Biochemist: A methionine catches my eye here, exposed on a loop beside a glycine, with lysines close by. It belongs to the stress-response A/B barrel domain-containing protein from Litoribrevibacter, and the binder is a nanobody. Everything we say about structure and binding rests on computation, not measurement.
Target: MKKLMLILVMSCFGAGCANWPEASNQALNQTSVERAPKEEMKGRVQHVVLIWFKSDVSEQYIKKVTDETKQLTHIPGVITVNAGQAIPSDRPMVDDSFDLGVTMTFDSVADMKAYVNHPEHKAFLKRYIMGKVEKLSIFDFQ
Starting nanobody: QVQLVESGGGLVQAGGSLRLSCAASGSIGSIFEMGWYRQAPGKQRELVAAIDFLGDITYADSVKGRFTLSRDNAKNTVYLQMNSLKPEDTAVYYCNVLSRGGYWGQGTQVTVSS

A model of the two together, with the target as the first chain:
Amino acid sequence: MKKLMLILVMSCFGAGCANWPEASNQALNQTSVERAPKEEMKGRVQHVVLIWFKSDVSEQYIKKVTDETKQLTHIPGVITVNAGQAIPSDRPMVDDSFDLGVTMTFDSVADMKAYVNHPEHKAFLKRYIMGKVEKLSIFDFQ
Amino acid sequence: QVQLVESGGGLVQAGGSLRLSCAASGSIGSIFEMGWYRQAPGKQRELVAAIDFLGDITYADSVKGRFTLSRDNAKNTVYLQMNSLKPEDTAVYYCNVLSRGGYWGQGTQVTVSS
């Protein structure tokens, strides 16, 4: 798994210590890793999408779209993506009638709006969503 | 409540043109997609053309180059210019609006005679 990670640089090589030649005045990307503040969950935007597909759309197609939805995590500003089908329920208050549920998180409303306008998101909509959807419900909160 | 007002259908000879109009009014909210579907007798309803909230238009392959969808954002209205009409374009044409709910017009008949 490749993530953008902080690179820890080993310290001190010989500058002012033993006779190690410091081969370069590349001294010294000493990356000072200050401890980042712990991320507060209350500030993140939750973007929830419930999708009802048109009746001629197959279950196999819906599962394919579910898998492709997870790839949206590669769009800048998207922190998490989760996607899946409704869990059947006997509880009358539970709406289990949707075909695909999606949750995404962002650091800010601005990041969510940038996602909405992003070319890769537009391409996803055109490829998988346009003309396929009967009903759509979106809920955003933080 | 959303109301859809459709107009512009009718009878036309093959090779002719028609222009459909659909105006959406009421508590519409943000429109995700707006456009036209059609249903010929004995067939499933199919997409003809739709425009999304980013202004991108999708056409069915069978109408590309002959039909043009346009939108008047100030009036929440879409227009379907149908040129070079063929008998196989005969159908009931339905306006469809996808916003926070899904809404259908009552349909307008288009009949293309040979």
Numbering runs sequentially along each chain, so the methionine is Met130. In trial 1, D52F + T58M in CDR2 join G101E + G102R in CDR3. How does the design fare?

Structural biologist: Predicted affinity is higher, so all four edits carry forward. Asp52 already packs against target Met130; Phe52 covers Met130 and Gly131. Thr58 makes only slight contact with Met130, while Met58 packs against it. Gly102 has little contact, but the Arg102 side chain hydrogen-bonds to the backbone of Val133 and Glu134 and forms a salt bridge with Glu134, despite nearby Lys54. Glu101 has no steady contact. The pose shifts: binder Tyr37 gains a hydrogen bond to Lys54, while Phe32 leaves Leu125, Glu33 leaves Met130 and Leu98 loosens from Val133. Arginine's charge plausibly suits Glu134, but the four edits can't be credited separately.

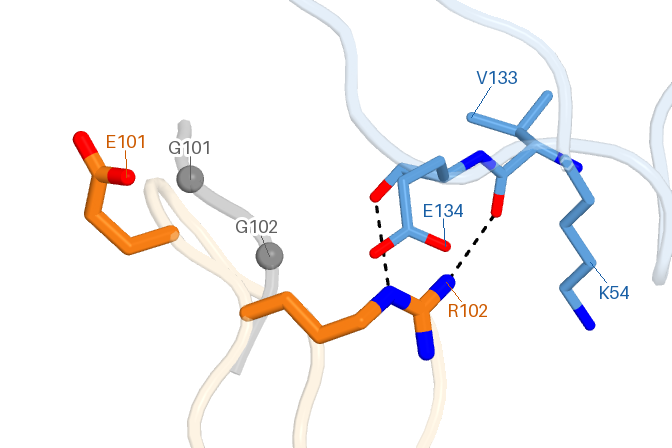
G102R + G101E near target Lys54, Val133 and Glu134, with the old side chains gray, the new ones orange and the target's residues blue. Only one of the repeated predictions is pictured each time, with dashes for its possible hydrogen bonds; the text goes by what most predictions agree on, which may be fewer bonds.

Biochemist: Trial 2 makes D56E + R102K on that incumbent, in CDR2 and CDR3. Both keep their charge. What happens?

Structural biologist: Predicted affinity is much lower, and the model can no longer place the binder confidently. In the incumbent, Asp56 packs on target Lys126 and Met130 and forms a salt bridge with Lys126, while Arg102 holds Val133 and Glu134. Since both charges survive, the contacts don't explain the size of the drop. The incumbent stays.

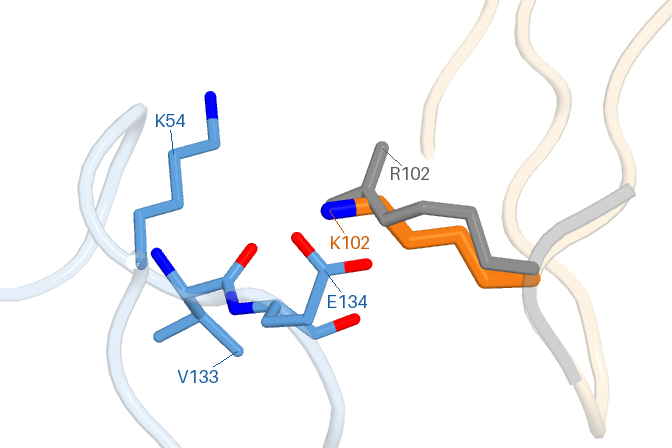
R102K laid onto the earlier design's pose, near target Lys54, Val133 and Glu134.

Biochemist: Trial 3 changes four side chains: F32Y in CDR1, F52M + F53I in CDR2 and L98F in CDR3.

Structural biologist: Again predicted affinity is much lower, with no reliable placement. Phe32 packs on target Leu136, Phe52 on Met130 and Gly131, and Phe53 on Leu125; Leu98 lightly meets Val133, Glu134 and Leu136. The replacements are still largely hydrophobic, so the contacts give no clear reason, and nothing separates the four. The incumbent is unchanged.

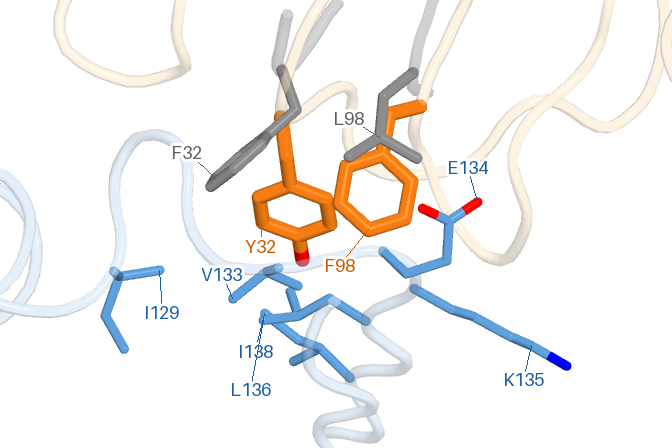
L98F + F32Y near target Ile129, Val133, Glu134 and Leu136.

Biochemist: In trial 4, L98K + R102K put two lysines into CDR3. Does the incumbent hold?

Structural biologist: It does: predicted affinity is much lower for the pair, whose pose is uncertain. Leu98 sits near target Val133 and Leu136, and a charged lysine is probably a poor match for those greasy neighbors. Lys102 replaces the arginine that engages Val133 and Glu134, so the blame can't be assigned to one edit.

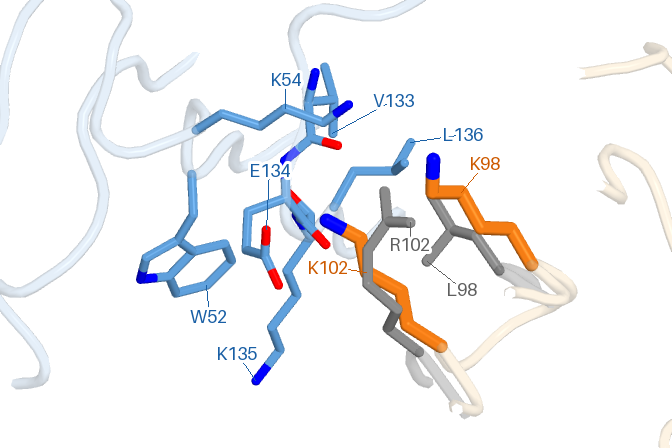
R102K + L98K laid onto the earlier design's pose, near target Lys54, Val133, Glu134 and Leu136.

Biochemist: Trial 5 pairs M58V in CDR2 with L98R in CDR3.

Structural biologist: The result is much lower predicted affinity, and the interface is no longer modelled with confidence. Met58 packs on target Met130, and the shorter valine likely covers less of it. Arg98 also brings charge to the spot where Leu98 lightly touches Val133, Glu134 and Leu136. Either edit could matter; the incumbent remains.

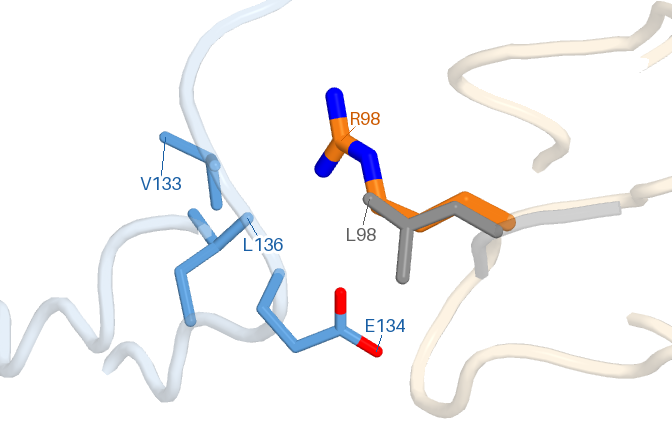
L98R laid onto the earlier design's pose, near target Val133, Glu134 and Leu136.

Biochemist: Trial 6 spreads wider: F32T in CDR1, F52L + M58V in CDR2 and R102H in CDR3.

Structural biologist: Predicted affinity is much lower, and no dependable pose emerges. Phe32 packs on target Leu136, while Phe52 and Met58 cover Met130. All three give way to smaller side chains, which probably reduces hydrophobic cover. His102 also replaces the arginine at Val133 and Glu134, so the loss is shared among four edits. The incumbent stands.

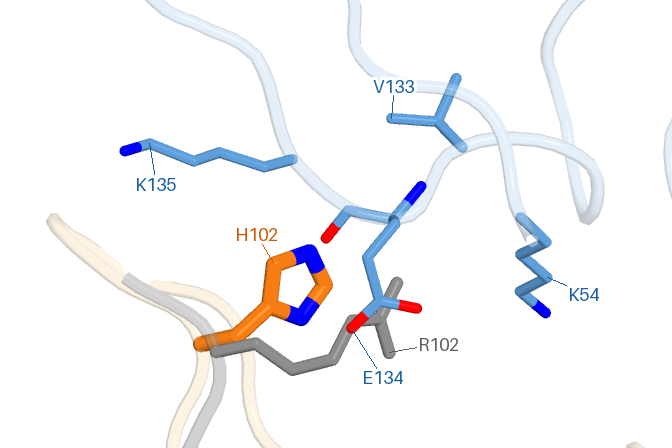
R102H laid onto the earlier design's pose, near target Lys54, Val133 and Glu134.

Biochemist: Trial 7 stays within CDR2, with L54A + D56T. What do those two do?

Structural biologist: Together they leave predicted affinity much lower and the binding pose unsettled. Leu54 packs on target Lys122, and Asp56 pairs with Lys126 while also touching Met130. Threonine has no charge with which to replace that salt bridge, a likely contributor, though the alanine may matter too. We keep the incumbent.

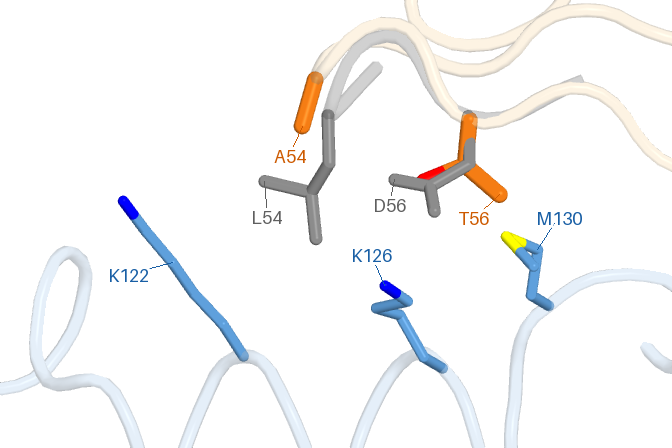
D56T + L54A laid onto the earlier design's pose, near target Lys122, Lys126 and Met130.

Biochemist: Trial 8 returns to CDR3 with L98M + R102L, both hydrophobic.

Structural biologist: Predicted affinity is much lower, and the model loses confidence in the complex. Met98 is a mild change beside target Val133 and Leu136. Leu102 is more drastic: its side chain can't make Arg102's hydrogen bonds to the Val133 and Glu134 backbone or its salt bridge. That is a plausible cause, not an isolated one. The incumbent is retained.

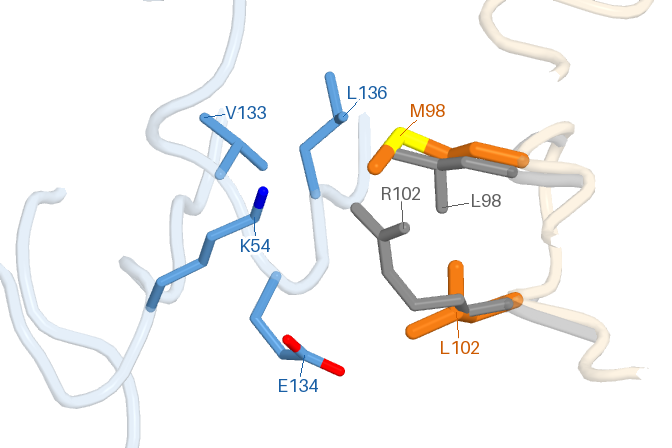
R102L + L98M laid onto the earlier design's pose, near target Lys54, Val133, Glu134 and Leu136.

Biochemist: And trial 9, with L98W + R102N at the same two positions?

Structural biologist: Much lower predicted affinity, again without a trustworthy pose. Tryptophan is far bulkier than the leucine resting lightly by target Val133, Glu134 and Leu136. Asparagine is polar but uncharged, so it can't replace Arg102's salt bridge with Glu134, which may contribute. The pair doesn't tell us which edit hurts more, and the incumbent stays.

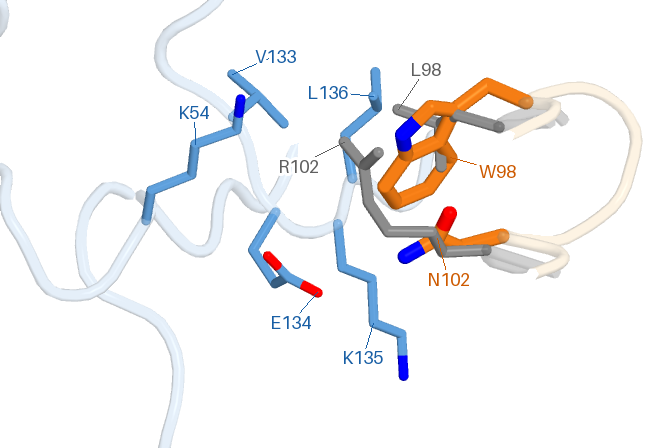
L98W + R102N laid onto the earlier design's pose, near target Lys54, Val133, Glu134 and Leu136.

Biochemist: Trial 10 combines F53S in CDR2 with R102F in CDR3.

Structural biologist: Predicted affinity is much lower, and the binder's position becomes unclear. Phe53 packs on target Leu125; serine is small and polar, so it probably gives up that hydrophobic contact. Phe102, meanwhile, lacks the charge Arg102 offers Glu134. Both losses are plausible, neither is isolated, and the incumbent is kept.

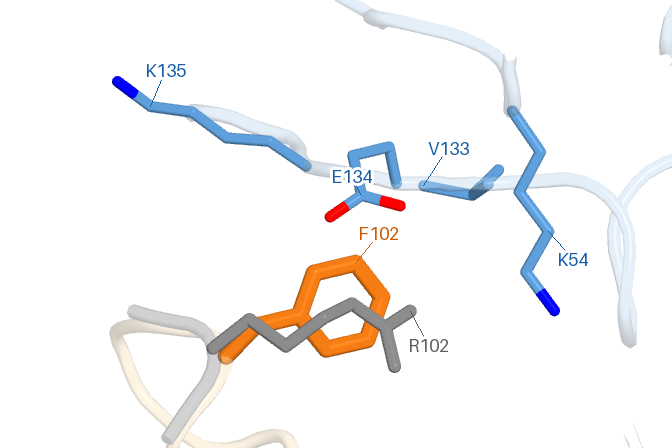
R102F laid onto the earlier design's pose, near target Lys54, Val133 and Glu134.

Biochemist: Trial 11 makes S30F in CDR1, F52D + M58T in CDR2 and R102G in CDR3. Three of those restore starting residues.

Structural biologist: Predicted affinity is much lower than the incumbent's, with no confident placement. The edits remove Phe52 and Met58 from target Met130 and Arg102 from Val133 and Glu134. Glycine has no side chain to make those arginine contacts, a likely part of the loss. Ser30 has no steady contact, so Phe30's role is unclear. The incumbent survives.

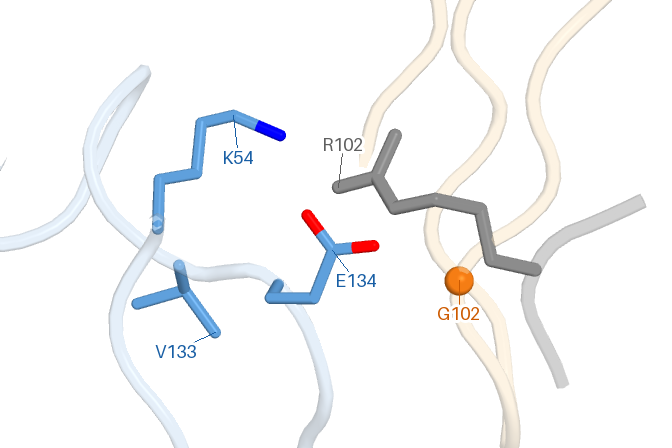
R102G near target Lys54, Val133 and Glu134.

Biochemist: Trial 12 puts two smaller residues into CDR2, F52N + L54G.

Structural biologist: Predicted affinity is higher, and this becomes the incumbent. Asn52 still packs on target Met130 but leaves Gly131, and Gly54 hardly meets Lys122, where Leu54 packed. The pose shifts, however: Phe32 regains Leu125, and Glu33 packs on Met130 while its side chain hydrogen-bonds to the Gly131 backbone. Perhaps the smaller residues permit this rearrangement; the two can't be separated.

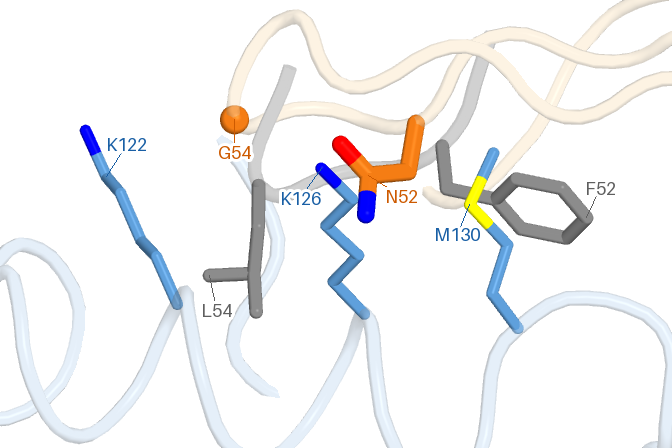
F52N + L54G, with the old binder laid onto the new pose, near target Lys122, Lys126 and Met130.

Biochemist: Trial 13 brings leucine back with G54L in CDR2 and adds S99I in CDR3.

Structural biologist: Predicted affinity is much higher, so both edits join the incumbent. Leu54 again packs on target Lys122, and Ile99 lightly touches Leu136, where Ser99 had no steady contact. In the shifted pose, Arg100 and Leu136 hydrogen-bond backbone to backbone, Glu101 packs on Lys135, and Arg102 packs on Lys54. Phe32 leaves Leu125, Glu33 no longer packs on Met130, and Arg102 gives up its salt bridge with Glu134. The added contacts along the target strand probably outweigh those losses, but the edits share the credit.

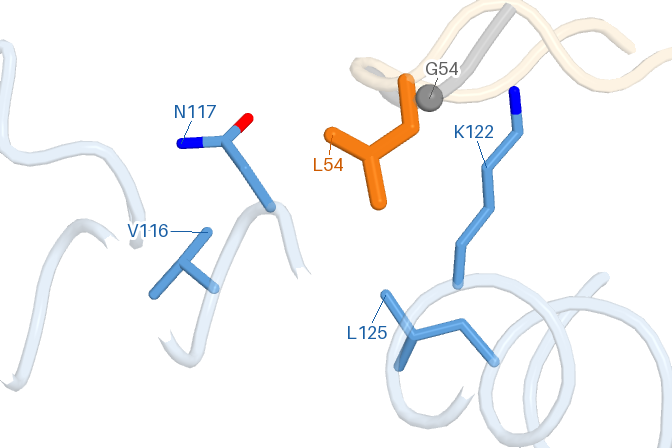
G54L near target Val116, Asn117, Lys122 and Leu125.

Biochemist: Trial 14 tests the neighbors I99A + R100D in CDR3.

Structural biologist: Predicted affinity is much lower, and the pose is lost. Ile99 lightly touches target Leu136; Arg100 hydrogen-bonds to Ser137 and, through its backbone, to Leu136. Aspartate is shorter and oppositely charged, so it probably can't replace arginine's side-chain contact. Ala99 may also contribute. The incumbent remains.

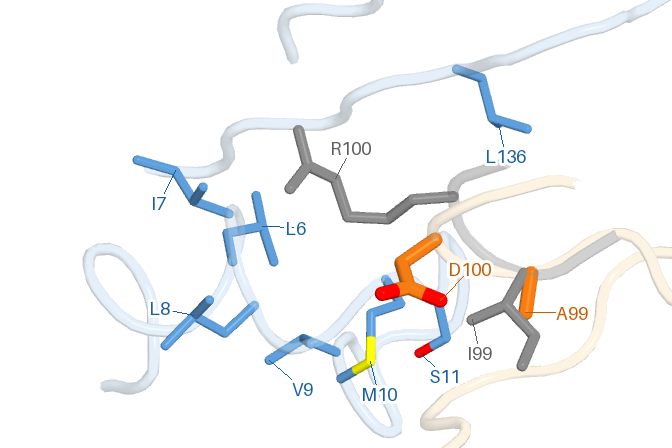
R100D + I99A laid onto the earlier design's pose, near target Leu136 and the stretch from Leu6 to Ser11.

Biochemist: Trial 15 is D56A in CDR2 with R102E in CDR3.

Structural biologist: Predicted affinity is much lower, and the complex can't be placed reliably. Asp56 now packs on target Lys122 and Lys126, with a salt bridge to Lys122. Alanine can't supply that charge, a likely cost. Glu102 replaces an arginine that packs on Lys54 and Glu134 and hydrogen-bonds to the Val133 backbone. The incumbent is untouched.

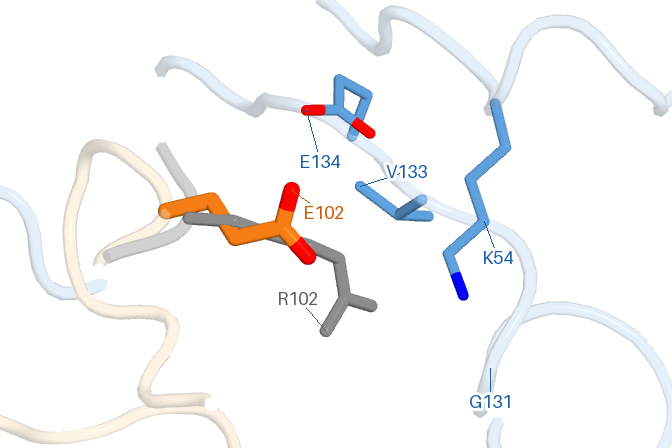
R102E laid onto the earlier design's pose, near target Lys54, Gly131, Val133 and Glu134.

Biochemist: Trial 16 keeps R102E but uses D56S. Does a polar residue at 56 change the picture?

Structural biologist: No: predicted affinity is much lower, and the pose stays uncertain. Serine is polar but uncharged, so the salt bridge to target Lys122 is still missing. Glu102 also places a negative charge near Glu134, probably unfavorably. With both positions changed, their effects remain tangled.

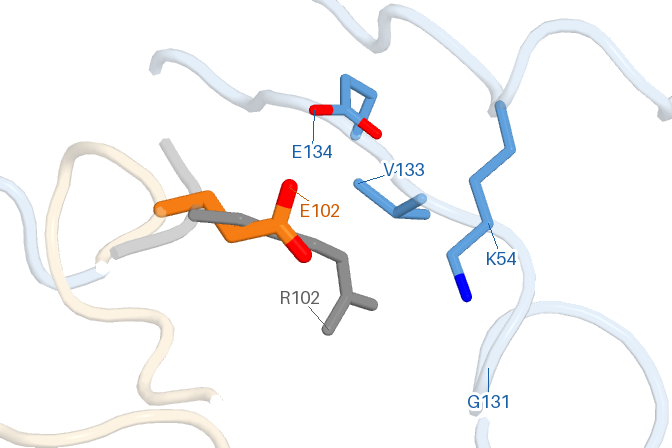
R102E from the pair with D56S, laid onto the earlier design's pose, near target Lys54, Gly131, Val133 and Glu134.

Biochemist: Which design is best overall, then?

Structural biologist: The incumbent from trial 13, with predicted affinity much higher than the start's. It differs from the start by D52N + T58M + S99I + G101E + G102R.
Best design: QVQLVESGGGLVQAGGSLRLSCAASGSIGSIFEMGWYRQAPGKQRELVAAINFLGDIMYADSVKGRFTLSRDNAKNTVYLQMNSLKPEDTAVYYCNVLIRERYWGQGTQVTVSS

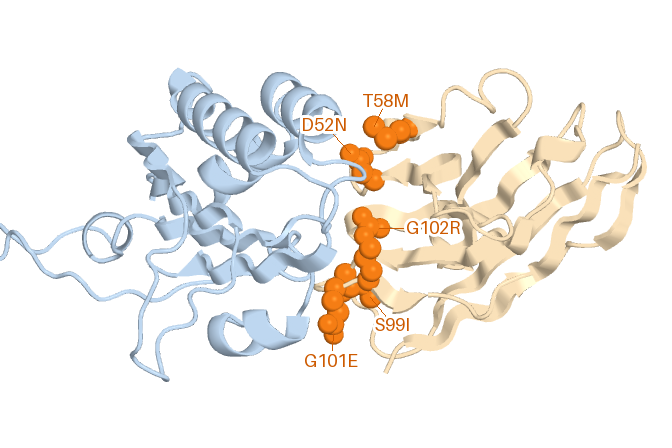
The whole final complex, with the target pale blue, the binder pale orange and the side chains that differ from the start shown as orange spheres.

Biochemist: So what does this target want from a binder?

Structural biologist: The predictions favor hydrophobic side chains over its greasy patches: Phe32 on Ile129 and Leu136, Phe53 on Val116 and Leu125, Leu98 on Val133 and Leu136, and Met58 on Met130. Position 52 is more tolerant: Asp, Phe and Asn all appear in confidently modelled designs, and the best has Asn. Leu54 suits Lys122, though glycine is also accommodated.

Polar partners matter too. Asp56 answers Lys122, Glu33 reaches the Gly131 backbone, Tyr37 meets Lys54, and Glu101 lies against Lys135. Arg100 engages Leu136 and Ser137, while Arg102 holds the Val133 backbone.

Biochemist: And what should a designer avoid?

Structural biologist: Be wary of replacing Asp56, even with glutamate, or Arg102, even with lysine. Every replacement tried at Leu98, whether charged or hydrophobic, also falls in a losing trial. Those edits always came with others, so these are cautions, not proven rules. The predictions favor keeping these residues and testing changes one at a time.